Scientist: The target is a RING-type domain-containing protein from Mesangiospermae: MLLSVFLALFLPCAGKGLSAAELSKLPEVAAKELPMGNECAVCLDDIEPEQIARRIPVCNHGFHIECADRWLAKHPFCPVCRGKIDRERLVVDPDGGDGEDSPV

The starting nanobody, numbered sequentially like the target, is: QVQLQESGGGLVQAGGSLRLSCAASGSISSINNAGWYRQAPGKEREFVAAIFTSGSTIYADSVKGRFTISRDNAKNTVYLQMNSLKPEDTAVYYCAVAVRRSGIQLYWGQGTQVTVSS

Structure prediction before any mutation:
């Protein structure tokens, strides 16, 4: 809780995290498919098995979409292991530019 | 209406052990999921460990194999057993407890200081 809401009051972290475009490139998977389990360490709540969750590519930890995105917008590293998100591996040339009409 | 009482912090030599406790009281019949976080001076708060009602546990890489989170549901208490302590474990340790009211609400303790001397 203090990680996302109260950090907005201290805006010194602004601009260090992932952009909205970068966040949208992170894997989204059903929580039941998360390799590291479906418990969110940001909010200390389970992620429902069929709920779409955010998976961190380098460490495979999973979180609620909202929990992960609020954290990563300010901190470009996993909330659990602090593994840094490699922005270059987020593919600056994403599949979304390949002419698919859907956001997927 | 939920109050968290942390205890067990203190000064310990490197290689030593401490056991932190976090007792929940007030308008609560039982704690839900719980965790421990820590913050060293001049650093951001970081995750240490969590325990879920399923019995699942999650640990930060820096503490795996040295720290063990556990709980006693009858006492509404969460524990953090800290072994093989290192100077870099020096921080204020905060307990966090999830309570379901109208959604998930996190409650935080006031923190307990752990100081590991070399």
């Amino acid at each position: 809780m203090l990680l996302s809401v109260f950090l907005a009051l201290f805006l010194p972290c602004a601009g260090k995290g992932l952009s909205a475009a970068e966040l949208s490139k992170l894997p989204e998977v059903a929580a039941k498919e998360l390799p590291m389990g479906n418990e969110c360490a940001v909010c200390l709540d389970d992620i429902e098995p069929e709920q779409i969750a955010r998976r961190i590519p380098v460490c495979n930890h999973g979180f609620h979409i909202e929990c992960a995105d609020r954290w990563l917008a300010k901190h470009p590293f996993c909330p659990v292991c602090r593994g840094k998100i490699d922005r270059e591996r987020l593919v600056v040339d994403p599949d979304g530019g390949d002419g698919e009409d859907s956001p997927v | 209406q939920v109050q968290l009482q942390e205890s067990g912090g203190g000064l310990v030599q490197a290689g030593g052990s401490l056991r932190l406790s976090c007792a929940a009281s007030g308008s609560i019949s039982s704690i839900n999921n719980a965790g421990w976080y820590r913050q060293a001076p001049g650093k951001e708060r970081e995750f240490v460990a969590a325990i879920f009602t399923s019995g699942s546990t999650i640990y930060a890489d820096s503490v795996k194999g040295r720290f063990t989170i556990s709980r006693d549901n009858a006492k509404n208490t969460v524990y953090l057993q800290m072994n093989s302590l290192k100077p870099e474990d020096t921080a204020v340790y905060y307990c966090a407890v999830a309570v379901r009211r109208s959604g998930i609400q996190l409650y935080w303790g006031q923190g307990t200081q752990v100081t590991v001397s070399s």

Colleague: Structures and binding outcomes here are model predictions, so experiments might show something different.

Scientist: The first step is N33D/A98H. In CDR1, N33 rests on target L44 and hydrogen-bonds to its backbone, while A98 in CDR3 grazes L44. Is the variant predicted to bind better or worse?

Colleague: Far worse than the starting reference, by prediction, so we keep the start. No reliable pose emerges. Aspartate may lose the hydrogen bond, or histidine may crowd L44.

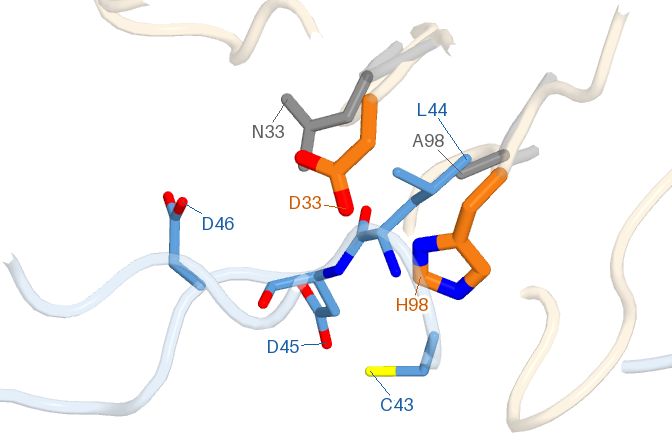
N33D/A98H superimposed near target L44 and D45, with old side chains gray, new ones orange and target residues blue. In every panel, a dashed line is a polar contact in that particular model; the text follows the consensus of the predictions, so the two can differ.

Scientist: What consequence does S56K have? S56, in CDR2, hydrogen-bonds to target E39.

Colleague: Predicted binding becomes stronger, making this the reference. Lysine lies against E39, forms a salt bridge with it and hydrogen-bonds to the backbone of target M36. Its length and positive charge probably suit this acidic loop.

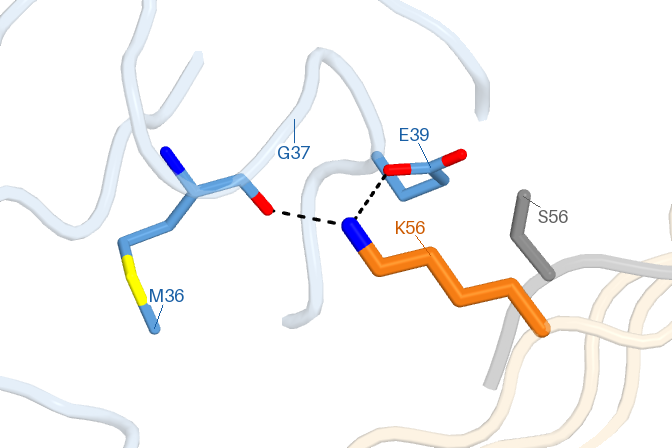
S56K beside target M36, G37 and E39.

Scientist: How would you classify Y59R/L106F? Y59 in CDR2 brushes target V80, and L106 in CDR3 sits against target L44.

Colleague: Strongly affinity-reducing in the model, so we drop it. R59 still brushes V80, and F106 meets target C43 as well as L44. These contacts don't explain the loss.

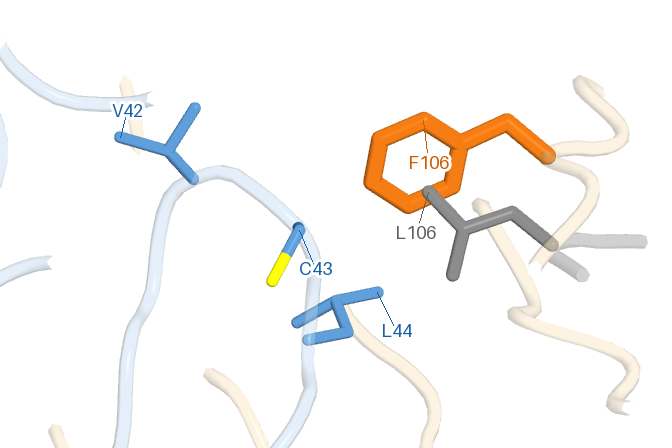
L106F beside target V42, C43 and L44.

Scientist: Say what S102R does. This CDR3 serine has no lasting contact with the target.

Colleague: Nothing notable; the predicted interaction holds, and the reference stays. Arginine finds no steady partner either, which is probably why its charge adds nothing here.

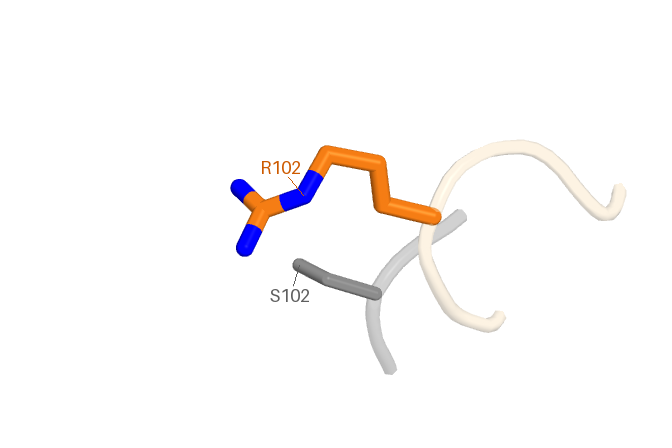
S102R, with no target residue near enough to draw.

Scientist: Does A34V/A98G improve predicted recognition? A34 in CDR1 skims target L44, and A98 now lies against it.

Colleague: Yes, predicted recognition improves, and both changes carry forward. V34 still skims L44, and G98 lightly touches target C43 and L44. Binder I104 shifts from target D45 to C67, while binder E44 stops packing against target H75. Glycine may let CDR3 settle differently, though valine could also contribute.

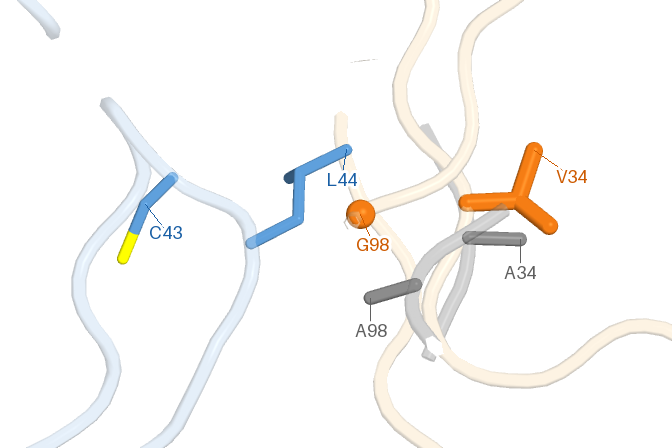
A34V/A98G near target C43 and L44.

Scientist: Is G35M/I58M/R100N/I104Q expected to bind better or worse? G35 in CDR1 grazes target L44, and I58 in CDR2 rests on target V80. In CDR3, R100 brushes target D45, and I104 lies against target C67 and R70.

Colleague: The prediction is far worse than the reference, which stays. The model cannot place this variant with confidence. Methionine might crowd L44, or glutamine weaken a nonpolar contact, but no single change can be blamed.

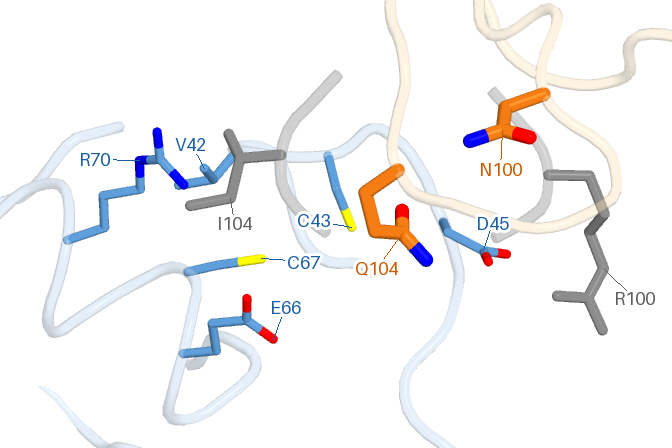
R100N and I104Q superimposed near target D45, C67 and R70.

Scientist: What follows from R100G/S102R/Q105P/L106A, all in CDR3? R100 brushes target D45, S102 and Q105 have no steady partners, and L106 covers target C43 and L44.

Colleague: Computed binding becomes stronger, and this is the new reference. R102 forms a salt bridge with target D45, hydrogen-bonds to H64 and lies along H64, E66 and C67, while its backbone bonds to R70. The G100 backbone bonds to D45. P105 takes over C43 and L44 as A106 lets go. Binder Y37 gains contact with L44, and I104 leaves C67. Since S102R alone was neutral earlier, the accompanying changes probably reshape the loop to bring arginine within reach.

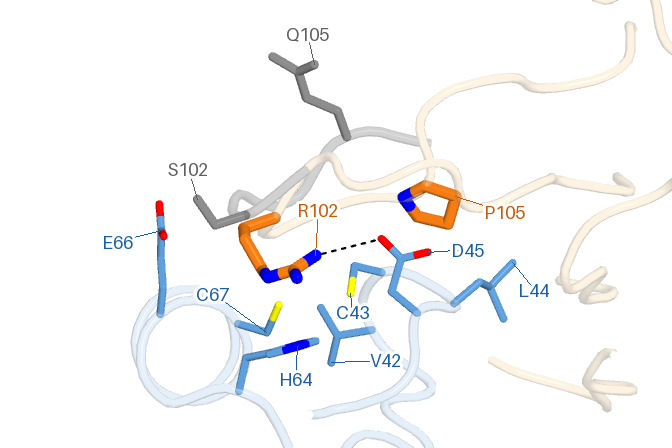
S102R and Q105P, with the two binders superimposed, near target C43, L44, D45 and H64.

Scientist: How would you classify F52N/G103E? F52 in CDR2 lies across target E39, L44 and D45. G103 in CDR3 skims target V42, C43, C67 and R70.

Colleague: Sharply affinity-reducing by prediction, so it is set aside. There is no dependable pose. Asparagine gives up a broad aromatic face, and glutamate adds bulk and charge where space may be tight; either could be responsible.

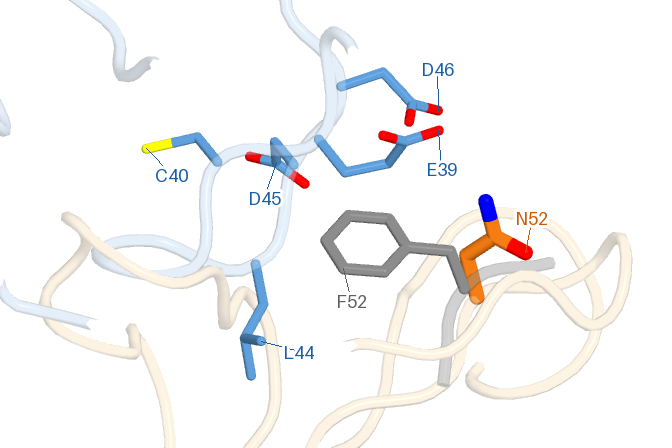
F52N superimposed near target E39, L44 and D45.

Scientist: What does K56R/I58V/Y59K/G98D do to the interaction? K56 holds target M36 and E39, I58 rests on target V80, Y59 brushes it, and G98 grazes target C43, L44 and D45.

Colleague: It greatly loosens the modelled interaction, so the reference stands. R56 keeps the hydrogen bond and salt bridge, and V58 and K59 still reach V80. D98 presses on L44, close to the like-charged D45. Binder F52 and G100 lose their contacts with D45, and Y37 loses L44. Repulsion is a plausible cause, though it isn't isolated.

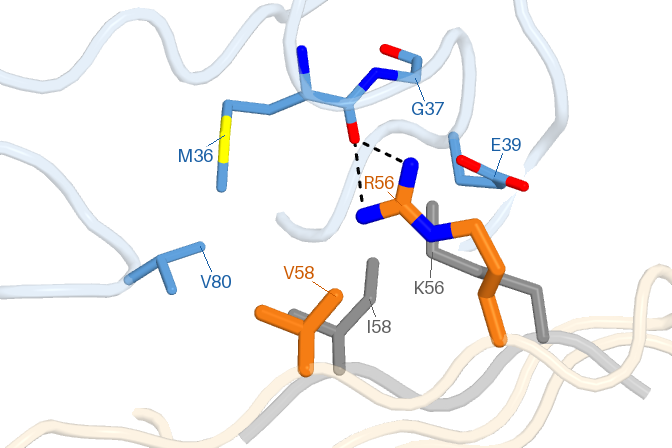
K56R and I58V near target M36, E39 and V80.

Scientist: Does Y59G/R102Y improve modelled recognition? Y59 brushes target V80, while R102 bonds to target D45, H64 and R70 and lies along E66 and C67.

Colleague: No, predicted recognition worsens, and we keep the reference. G59 stays near V80. Y102 packs against H64, E66 and C67 and hydrogen-bonds to target Q51, and the backbone of binder R101 bonds to D45. These apparently cannot replace arginine's bonds, although Y59G may share the cost.

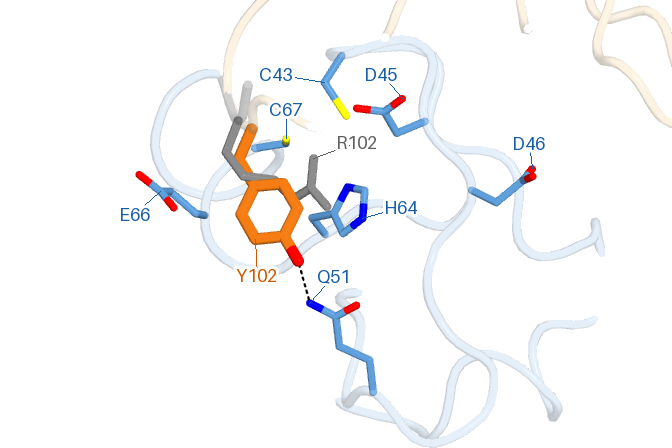
R102Y near target D45, Q51, H64, E66 and C67.

Scientist: Is G35A/S54G predicted to bind better or worse? G35 grazes target L44, and S54 in CDR2 grazes target E39.

Colleague: Worse than the reference in the model, so neither is kept. G54 loses touch with the target. A35 presses on L44, while binder Y37 loses L44 and P105 loses target C43. Even a methyl group may displace better contacts here.

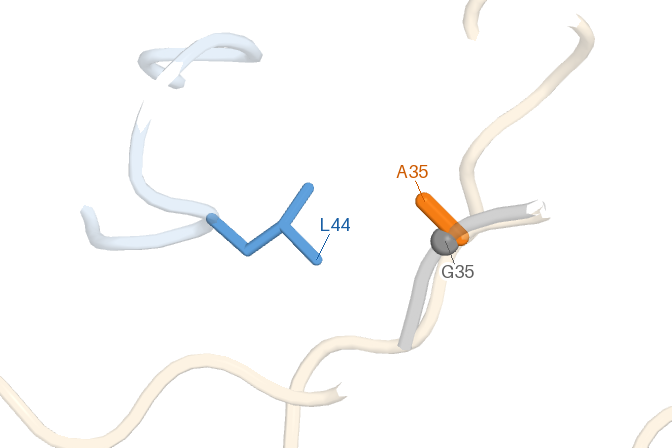
G35A beside target L44.

Scientist: What consequence does N33P/G55D/R102H/P105A have? N33 bonds to target L44, and G55 in CDR2 has no steady partner. R102 bridges to target D45 and spans H64 to R70, and P105 covers target C43 and L44.

Colleague: Predicted binding becomes much weaker, and the reference remains. No trustworthy pose is found, perhaps because several contact residues go at once.

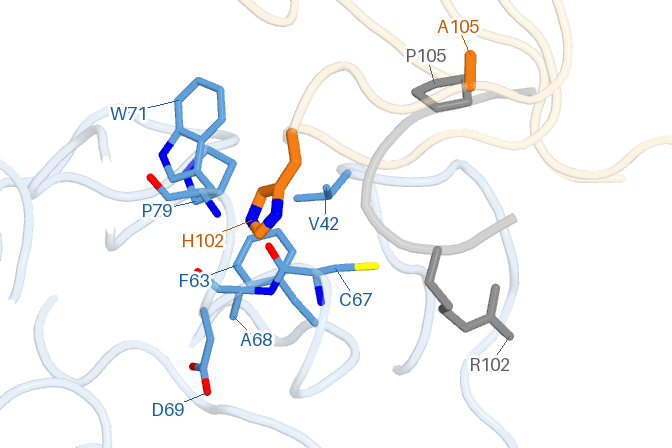
R102H and P105A superimposed near target V42, F63 and C67.

Scientist: How would you classify V97T? This CDR3 valine only skims target L44.

Colleague: Neutral, by prediction, and not adopted. Threonine has a similar branched shape and skims L44 too, so the swap probably disturbs little.

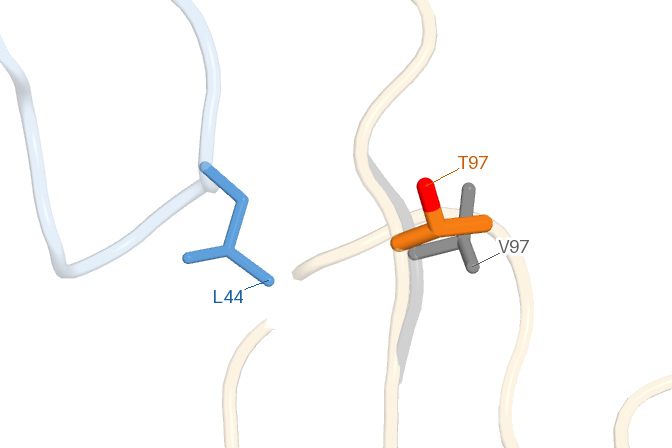
V97T near target L44.

Scientist: Say what Y59F does. The tyrosine makes only glancing contact with target V80.

Colleague: Nothing notable; the computed interaction holds, and we retain tyrosine. Phenylalanine makes the same light contact, suggesting the hydroxyl is dispensable.

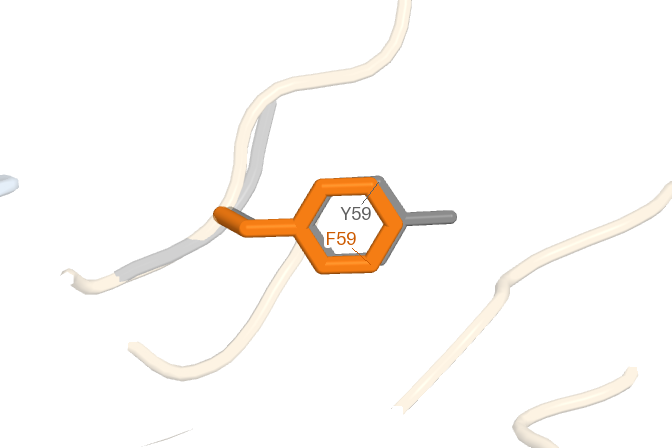
Y59F, with no target residue close enough to show.

Scientist: Does A96G/P105G improve computed recognition? Both lie in CDR3, where A96 grazes target L44 and P105 covers target C43 and L44.

Colleague: No, modelled recognition worsens greatly, so both are dropped. G96 still grazes L44, but G105 has no steady contact. Binder R102 loses its bonds to target D45 and H64, and Y37 loses L44. The added glycines may leave the loop too flexible to position arginine.

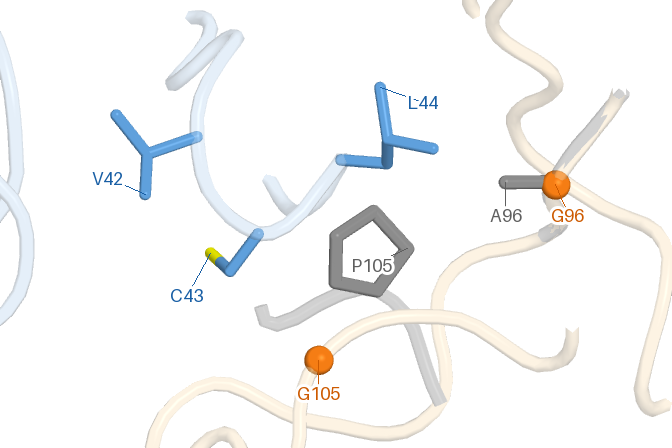
A96G/P105G near target V42, C43 and L44.

Scientist: Is K56D/I104F expected to bind better or worse? K56 bonds to target M36 and E39, and I104 brushes target V42 and C43.

Colleague: It is predicted to be far worse than the reference, so it is discarded. F104 makes the same light contacts, and binder Y37 loses target L44. D56 loses both bonds and puts a negative charge against E39, the likeliest cause.

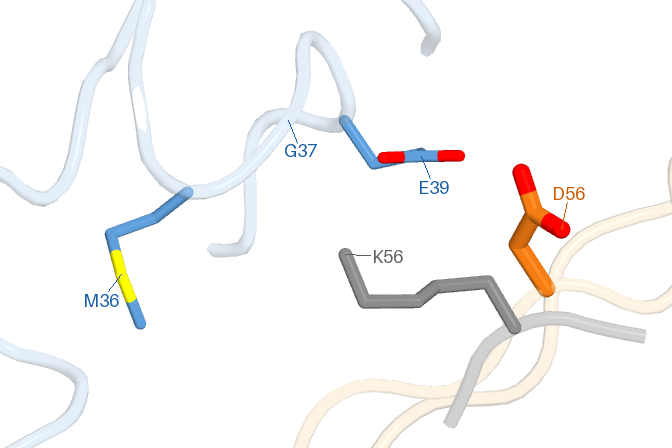
K56D beside target M36, G37 and E39.

Scientist: What follows from R102H alone? The arginine bonds to target D45, H64 and R70 and packs along H64, E66 and C67.

Colleague: Predicted binding becomes weaker, so arginine stays. Histidine keeps only the packing against H64 and C67. Shorter and mostly uncharged, it probably cannot sustain the link to D45.

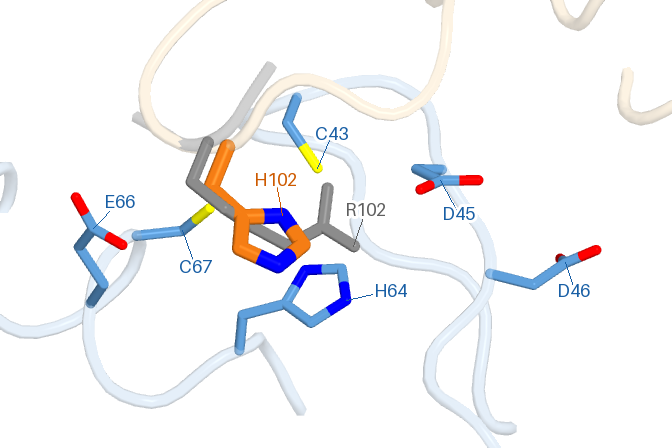
R102H near target D45, H64, E66 and C67.

Scientist: Which design comes out best?

Colleague: The one carrying A34V/S56K/A98G/R100G/S102R/Q105P/L106A, predicted to bind far better than the start, with a confidently modelled interface: QVQLQESGGGLVQAGGSLRLSCAASGSISSINNVGWYRQAPGKEREFVAAIFTSGKTIYADSVKGRFTISRDNAKNTVYLQMNSLKPEDTAVYYCAVGVGRRGIPAYWGQGTQVTVSS

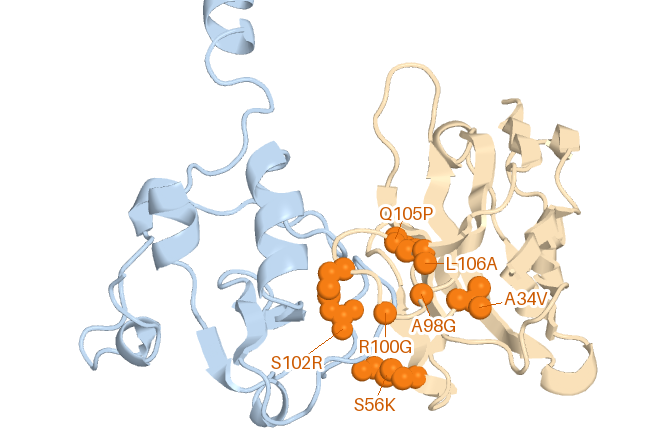
The whole final complex, with the target pale blue, the binder pale orange and changed side chains as orange spheres.

Scientist: What does this target want from a binder?

Colleague: The predictions favor long, positive side chains at its acidic loop: binder K56 for target E39 and, once CDR3 positions it, R102 for target D45. Single changes support both.

They also favor close cover of target L44 by binder N33, Y37, F52 and P105, with a backbone bond from G100 to D45, though these are never tested singly. Nonpolar F47 and I58 cover target V80, while framework E44, E46 and D61 meet target H75, R82 and C81.

Conservative swaps at binder positions 59 and 97 look tolerated. The predictions suggest avoiding negative charge facing target E39 or D45, anything larger than glycine at binder positions 35 and 98, and the loss of P105, with the caution that these warnings come from combined changes.